Scientist: The target is vitellogenin-6 (vit-6) from Caenorhabditis elegans: ANCVVKSTKINTFDQVAYRNQFTPCYSVLAKDCGSEKSEPRFVVLMKKINEKKEWKNVKVVYGENEIEMYKTEEGLICRVNGEEIEYQPESEIEKKQYNIIWLNKNTLKFDSDDVTVQFDGVNARIHLSALYRNQQCGLCGHYDNEKETEFYDAENQENTIPKFAKSYLYKDSKCN

The starting nanobody is: QVQLVESGGGLVQPGGSLRLSCAASGFKFSSYDMNWVRQPPGKGLEWVSGISKEGDSTTYADSVEGRFTIIRDNDKKMVYLQMTSLKTEDTAVYYCARDKYYDFETGYYAMDVEGQGTQVTVSS

Here is the predicted structure of the unmutated complex.
Amino acid sequence: ANCVVKSTKINTFDQVAYRNQFTPCYSVLAKDCGSEKSEPRFVVLMKKINEKKEWKNVKVVYGENEIEMYKTEEGLICRVNGEEIEYQPESEIEKKQYNIIWLNKNTLKFDSDDVTVQFDGVNARIHLSALYRNQQCGLCGHYDNEKETEFYDAENQENTIPKFAKSYLYKDSKCN
Amino acid sequence: QVQLVESGGGLVQPGGSLRLSCAASGFKFSSYDMNWVRQPPGKGLEWVSGISKEGDSTTYADSVEGRFTIIRDNDKKMVYLQMTSLKTEDTAVYYCARDKYYDFETGYYAMDVEGQGTQVTVSS
Repeated sequence: ANCVVKSTKINTFDQVAYRNQFTPCYSVLAKDCGSEKSEPRFVVLMKKINEKKEWKNVKVVYGENEIEMYKTEEGLICRVNGEEIEYQPESEIEKKQYNIIWLNKNTLKFDSDDVTVQFDGVNARIHLSALYRNQQCGLCGHYDNEKETEFYDAENQENTIPKFAKSYLYKDSKCN
Repeated sequence: QVQLVESGGGLVQPGGSLRLSCAASGFKFSSYDMNWVRQPPGKGLEWVSGISKEGDSTTYADSVEGRFTIIRDNDKKMVYLQMTSLKTEDTAVYYCARDKYYDFETGYYAMDVEGQGTQVTVSS
């Protein structure tokens, strides 16, 4: 299943489209919300970079690793646990629990057996394994084959969307 | 280096069957959705079938649905195309391709066609 996140629009895993605006604080796009684990296997976060452009920062928390992807004036940057990585030919990528692949100089892919994230500095596509049906939560919906219409007031979807979106703001030391 | 090697083509009569194979190397095969595309004589590339990286979702062009079956084996790094009830319009060079990136403007995947292909000729 795929969730497509554009500058102001999200099309969820259940193919429900709605408008959303990101802030300089991370929001949860997709997260392992399985009830049996104390720690999520993955969390995918997105925030707007503090610029007037539609540039974004995506962070993937996967196990003990943090992968951060974001656009700058010099191009797209990827950091793993705080350290910037350079472009690598795909044939040199090691087989690990996850891989980070430069699809071209303007497009990155985080790949794992659980979650895949493609990011171009503005837009993201998130793919989930079918194993996460009914076990995922975030701005990309619940992946439960039901429309997310209970989040919207029939006459004022903006008020419903802000409450839904606020519930997925990620708390960290820089944004509480 | 990325390699996709197609095989299994040949000359067959209408109504016949063939099984195409694609051997992949030089990349993490299980990380990519895979496709078959074909190039009929004098024409451009035409998408035929796709299979998800997990192998649990398949799609087909209308012209081949019900006649062709795409299969993958991630342990062997292989993609197959089982073709039955072949028609003369199925004559083409067949390539396997991986989905490289999602194009946010078009909503389609840009595919990576690297191999030499395998010729399928359907004629009486």

Every structure and change in binding discussed here is computed, not measured.

Numbering each chain sequentially, what comes of glutamate in place of the binder's Asp33 and serine in place of Glu54, in the binding loops CDR1 and CDR2?

Colleague: The pair is predicted to weaken binding greatly. Glu54 originally hydrogen-bonds to target His127, while Asp33 has no stable partner. The mutant cannot be placed reliably, so the cause is unclear.

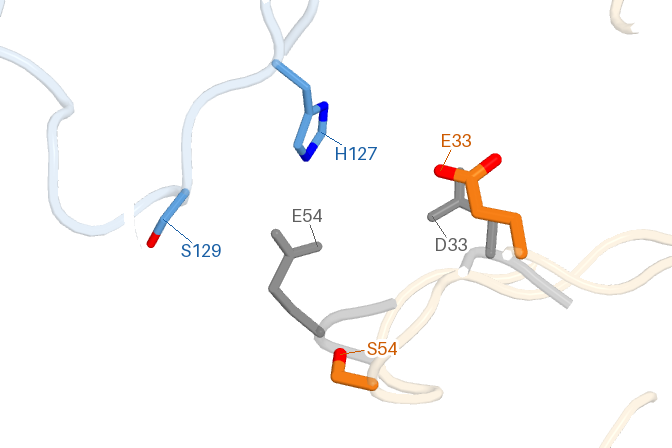
Serine replaces Glu54 and glutamate replaces Asp33 near target His127 and Ser129, with old side chains gray, new ones orange and target residues blue. In every panel, a dashed line is a polar contact in that particular model; the discussion ignores those that don't recur across predictions.

Scientist: What about serine in place of Glu54, with alanine for Asp33 and glutamate for Ser57 in CDR2?

Colleague: Predicted binding weakens, so the starting design remains the current lead. The shorter serine loses the bond to target His127, and Glu57 only grazes target His127 and Ala130, perhaps too little to compensate.

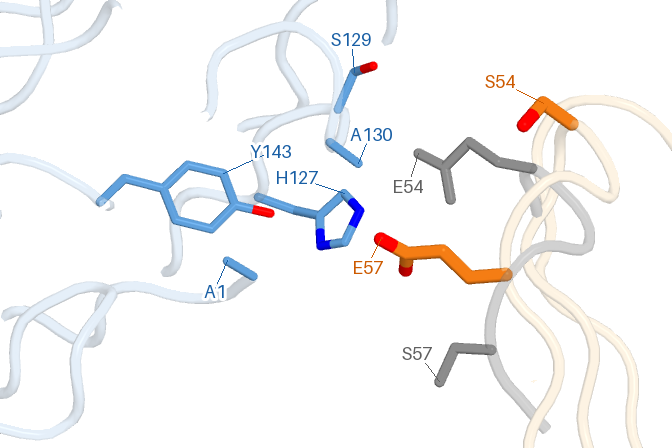
Serine replaces Glu54 and glutamate replaces Ser57 near target His127, Ser129 and Ala130.

Scientist: And aspartate in place of Gly26 in CDR1, with glutamine in place of Lys100 in CDR3?

Colleague: That is predicted to weaken binding. Gly26 has no lasting contact, and Lys100 merely brushes target Leu103. With no dependable pose for the mutant, the contacts offer no explanation.

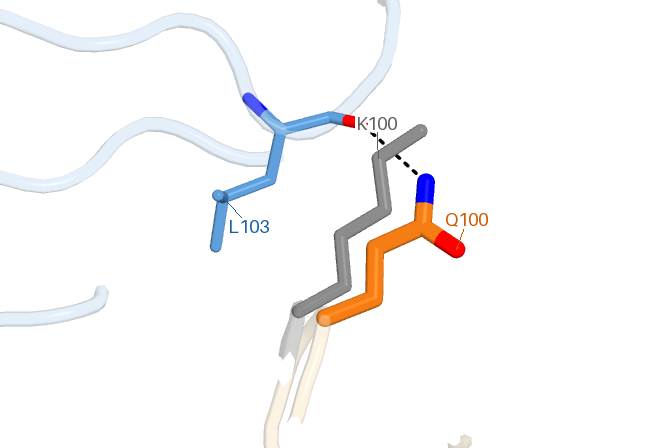
Glutamine replaces Lys100 near target Leu103.

Scientist: How about alanine in place of Asp33 and threonine in place of CDR3's Tyr108?

Colleague: Predicted binding is essentially unchanged, and neither mutation is kept. Neither position engages the target before or after. Elsewhere, gains such as a salt bridge from Lys28 to target Asp113 may offset lost hydrogen bonds to target Lys109 and Arg125.

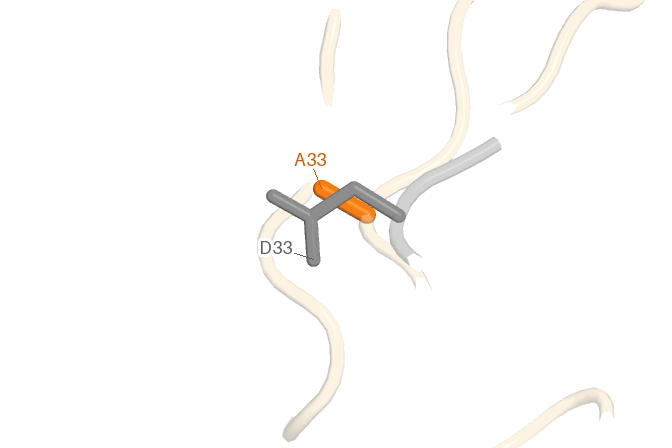
Alanine replaces Asp33, with no target residue near enough to show.

Scientist: What about arginine in place of Lys28 in CDR1 and glutamate in place of Asp99 in CDR3?

Colleague: This mutant is predicted to strengthen binding greatly and becomes the current lead. Lys28 simply rests against target Asn99. Arg28 keeps that contact, hydrogen-bonds to Glu90 and the Ile93 backbone in a target loop, and forms a salt bridge with that loop's Glu94. Glu99, one carbon longer than the unengaged aspartate, reaches target Arg125 for another salt bridge. Both pair opposite charges, so either could contribute.

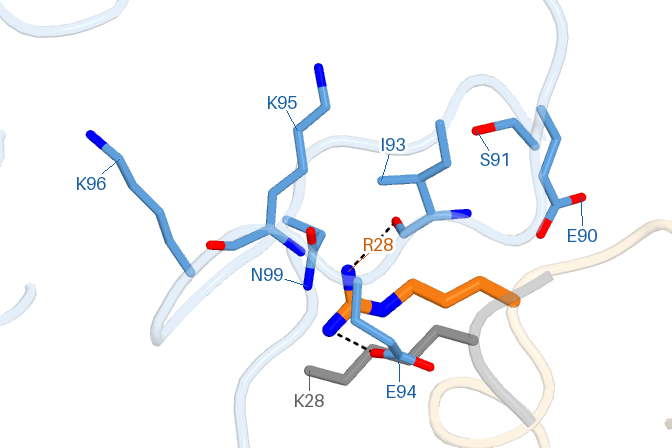
Arginine replaces Lys28 near target Glu90, Ile93, Glu94 and Asn99.

Scientist: Next, tyrosine in place of Ser31 and lysine for Tyr32 in CDR1, with glycine for Arg98 and glutamate for Tyr109 in CDR3?

Colleague: Binding is predicted to weaken sharply, with no trustworthy pose. In the current lead, Ser31 hydrogen-bonds to target Lys109 and Asp111, Tyr32 and Arg98 hold target Glu90, and Tyr109 lies against target Arg125. Glycine cannot make Arg98's salt bridge, and tyrosine may crowd the serine's site, but the effects cannot be separated.

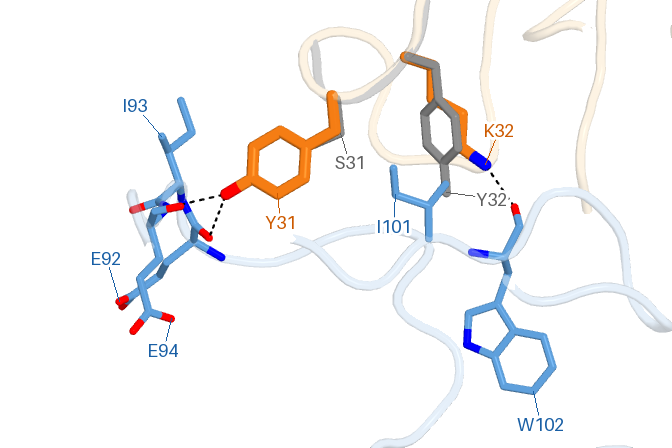
Tyrosine replaces Ser31 and lysine replaces Tyr32, with the old binder overlaid on the new pose near target Glu92, Glu94 and Trp102.

Scientist: And serine in place of Glu54, arginine for Lys100 and lysine for Tyr108?

Colleague: The prediction is weaker binding. Arg100 only skims target Leu103, as lysine does, and position 108 stays unengaged. Meanwhile, CDR2 loses hydrogen bonds to target His127 and Ala130, a plausible cost.

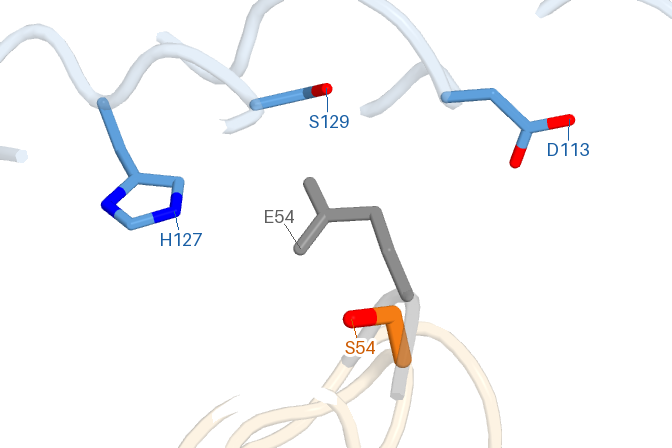
Serine replaces Glu54 near target Asp113, His127 and Ser129.

Scientist: What happens with tyrosine in place of Ser31, histidine for both Lys53 and Phe104, glutamine for Tyr102 and isoleucine for Tyr109?

Colleague: Together they are predicted to weaken binding severely, leaving the pose uncertain. In the current lead, Lys53 in CDR2 pairs with target Asp111, while CDR3's Tyr102, Phe104 and Tyr109 cover the target strands around Val4 and Arg125. Flat rings suit valine's greasy surface and arginine's planar tip, so smaller or more polar replacements probably fit less well.

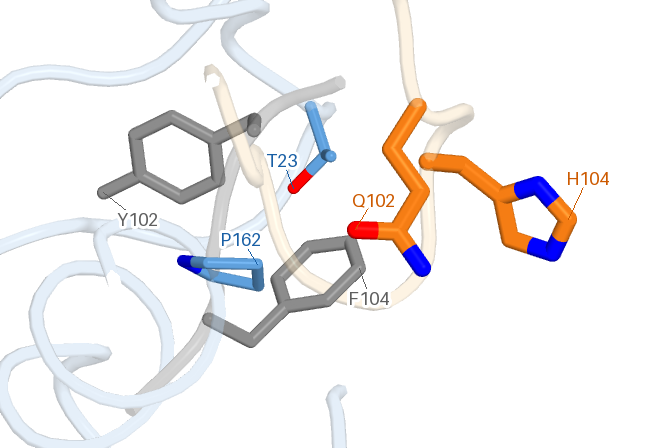
Histidine replaces Phe104 and glutamine replaces Tyr102, with the old binder overlaid on the new pose near target Thr23 and Pro162.

Scientist: How about threonine in place of Arg28, arginine for Ser30, serine for Glu54, threonine for Tyr108 and tyrosine for Ala110?

Colleague: These are predicted to strengthen binding, and all carry forward into the current lead. Thr28 gives up the salt bridge to target Glu94 but hydrogen-bonds to the backbone of target Ser91 and Ile93. Nearby, Arg30 trades serine's hydrogen bond to target Glu94 for packing against Glu94 and Lys95. Positions 54, 108 and 110 make no stable contact, and Glu99 loses its salt bridge. The new fit of CDR1 may outweigh the losses, though no mutation is isolated.

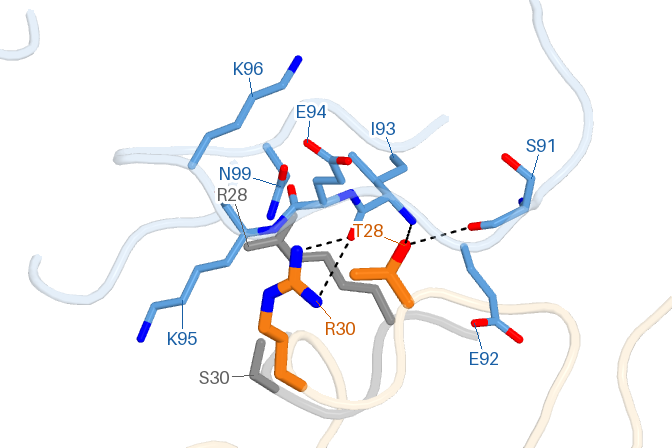
Threonine replaces Arg28 and arginine replaces Ser30 near target Ser91, Ile93, Glu94 and Lys95.

Scientist: Then serine in place of Asp56 and glutamate for Ser57 in CDR2, with alanine for Tyr110?

Colleague: Predicted binding holds about level, and the current lead stays. Positions 56 and 110 are unengaged either way, and Glu57 only just reaches target Ala130.

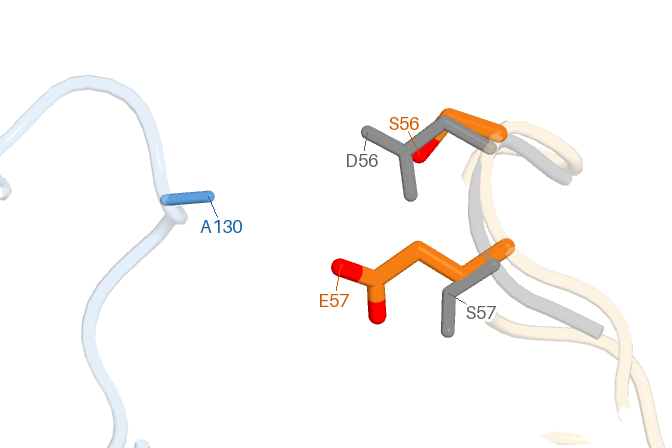
Glutamate replaces Ser57 and serine replaces Asp56 near target Ala130.

Scientist: What about lysine in place of both Thr28 and Thr108, with alanine for Tyr110?

Colleague: This combination is predicted to weaken binding. Lys28 touches target Asn99 and bonds through its backbone to target Glu90, but threonine's bonds to Ser91 and Ile93 disappear. That seems the likeliest cause, since the other two positions have no lasting target contact.

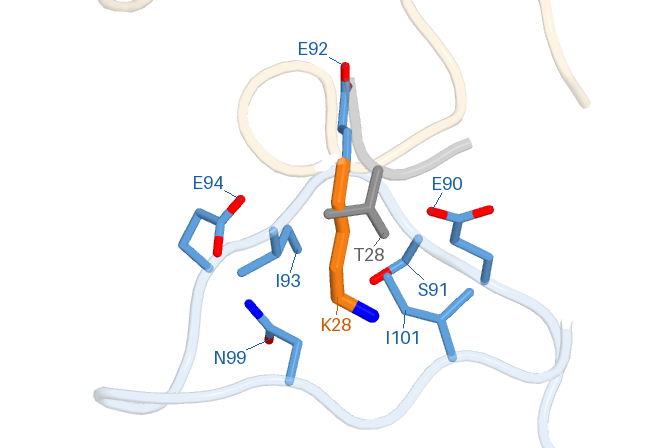
Lysine replaces Thr28 near target Glu90, Ser91, Ile93 and Asn99.

Scientist: And tyrosine in place of Thr28, alone?

Colleague: It is predicted to strengthen binding, making this mutant the current lead. Tyr28 retains the backbone bond to target Ser91, settles against target Ile93, Lys95, Asn99 and Ile101, and hydrogen-bonds to Asn99. The gain belongs to this mutation, probably because the ring covers nonpolar surface that threonine cannot reach. It comes despite Arg30 now lying near the similarly charged target Lys95.

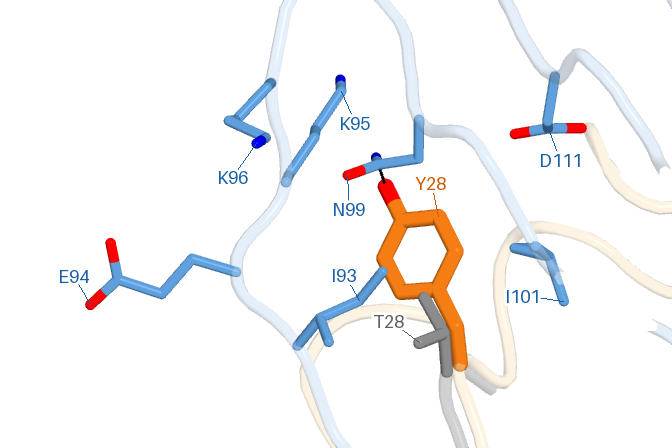
Tyrosine replaces Thr28 near target Ile93, Lys95, Asn99 and Ile101.

Scientist: What follows from asparagine in place of Lys53, with isoleucine for Tyr101 and aspartate for Tyr109 in CDR3?

Colleague: Predicted binding weakens greatly. Asn53 loses lysine's salt bridge to target Asp111 and hydrogen bonds to Ser112 and Thr116. Asp109 loses tyrosine's contacts with target Asn2 and Arg125. Ile101 sits more closely against target Leu103 and Asn104, apparently too small a return, and the whole binder shifts, breaking Tyr28's bond to target Ser91.

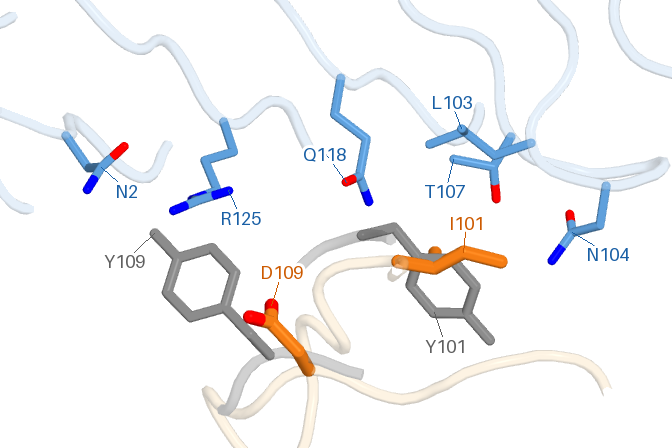
Isoleucine replaces Tyr101 and aspartate replaces Tyr109 near target Asn2, Leu103, Asn104 and Arg125.

Scientist: And threonine in place of Tyr28, tyrosine for Phe104 and alanine for Tyr110?

Colleague: That mutant is predicted to weaken binding by a wide margin. Thr28 surrenders the ring's packing, undoing the earlier gain. Tyr104 keeps phenylalanine's contacts and adds hydrogen bonds to target Gln118, Asn123 and Arg125, so contacts do not fully explain the size of the drop. Burying a hydroxyl may be costly, but that mutation never appears alone.

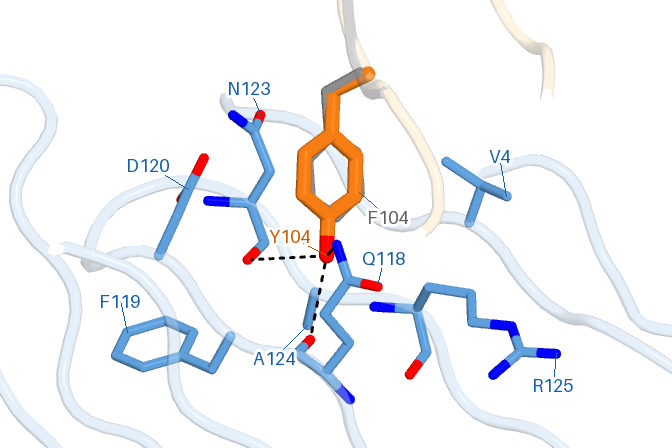
Tyrosine replaces Phe104 near target Val4, Gln118, Asn123 and Arg125.

Scientist: Which design comes out best overall?

Colleague: The current lead, with far stronger predicted binding than the start, carries Tyr28, Arg30, Ser54, Glu99, Thr108 and Tyr110: QVQLVESGGGLVQPGGSLRLSCAASGFYFRSYDMNWVRQPPGKGLEWVSGISKSGDSTTYADSVEGRFTIIRDNDKKMVYLQMTSLKTEDTAVYYCAREKYYDFETGTYYMDVEGQGTQVTVSS

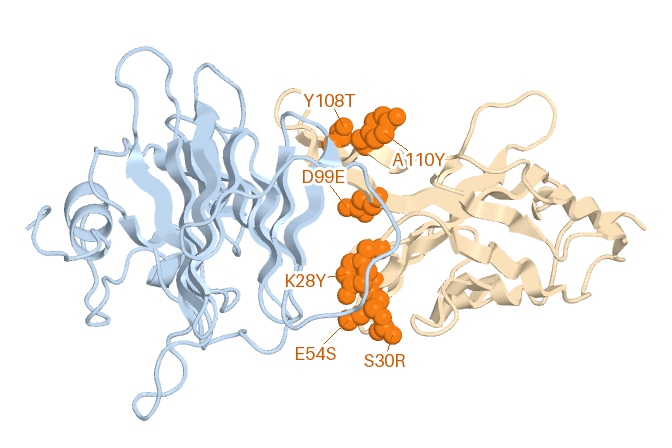
The final complex shows the target in pale blue and the binder in pale orange, with side chains that differ from the start as orange spheres.

Scientist: So what does this target want from a binder?

Colleague: The predictions most clearly favor tyrosine at binder position 28, with its ring against target Ile93 and Ile101 and its backbone bonded to Ser91. The favored design also meets target acids with positive side chains: Lys53 with Asp111, Lys77 with Glu92, and Arg98 with Glu90. Small, polar Ser31 bonds to target Lys109, and Tyr32 to target Glu90. In CDR3, aromatic Tyr102, Phe104 and Tyr109 cover the patch around target Val4 and Arg125.

The predictions argue against stripping those charges or rings, although that evidence comes from combined mutations. Binder positions 56, 57, 108 and 110 look more tolerant, and extra hydrogen bonds, as at position 104, do not guarantee stronger predicted binding.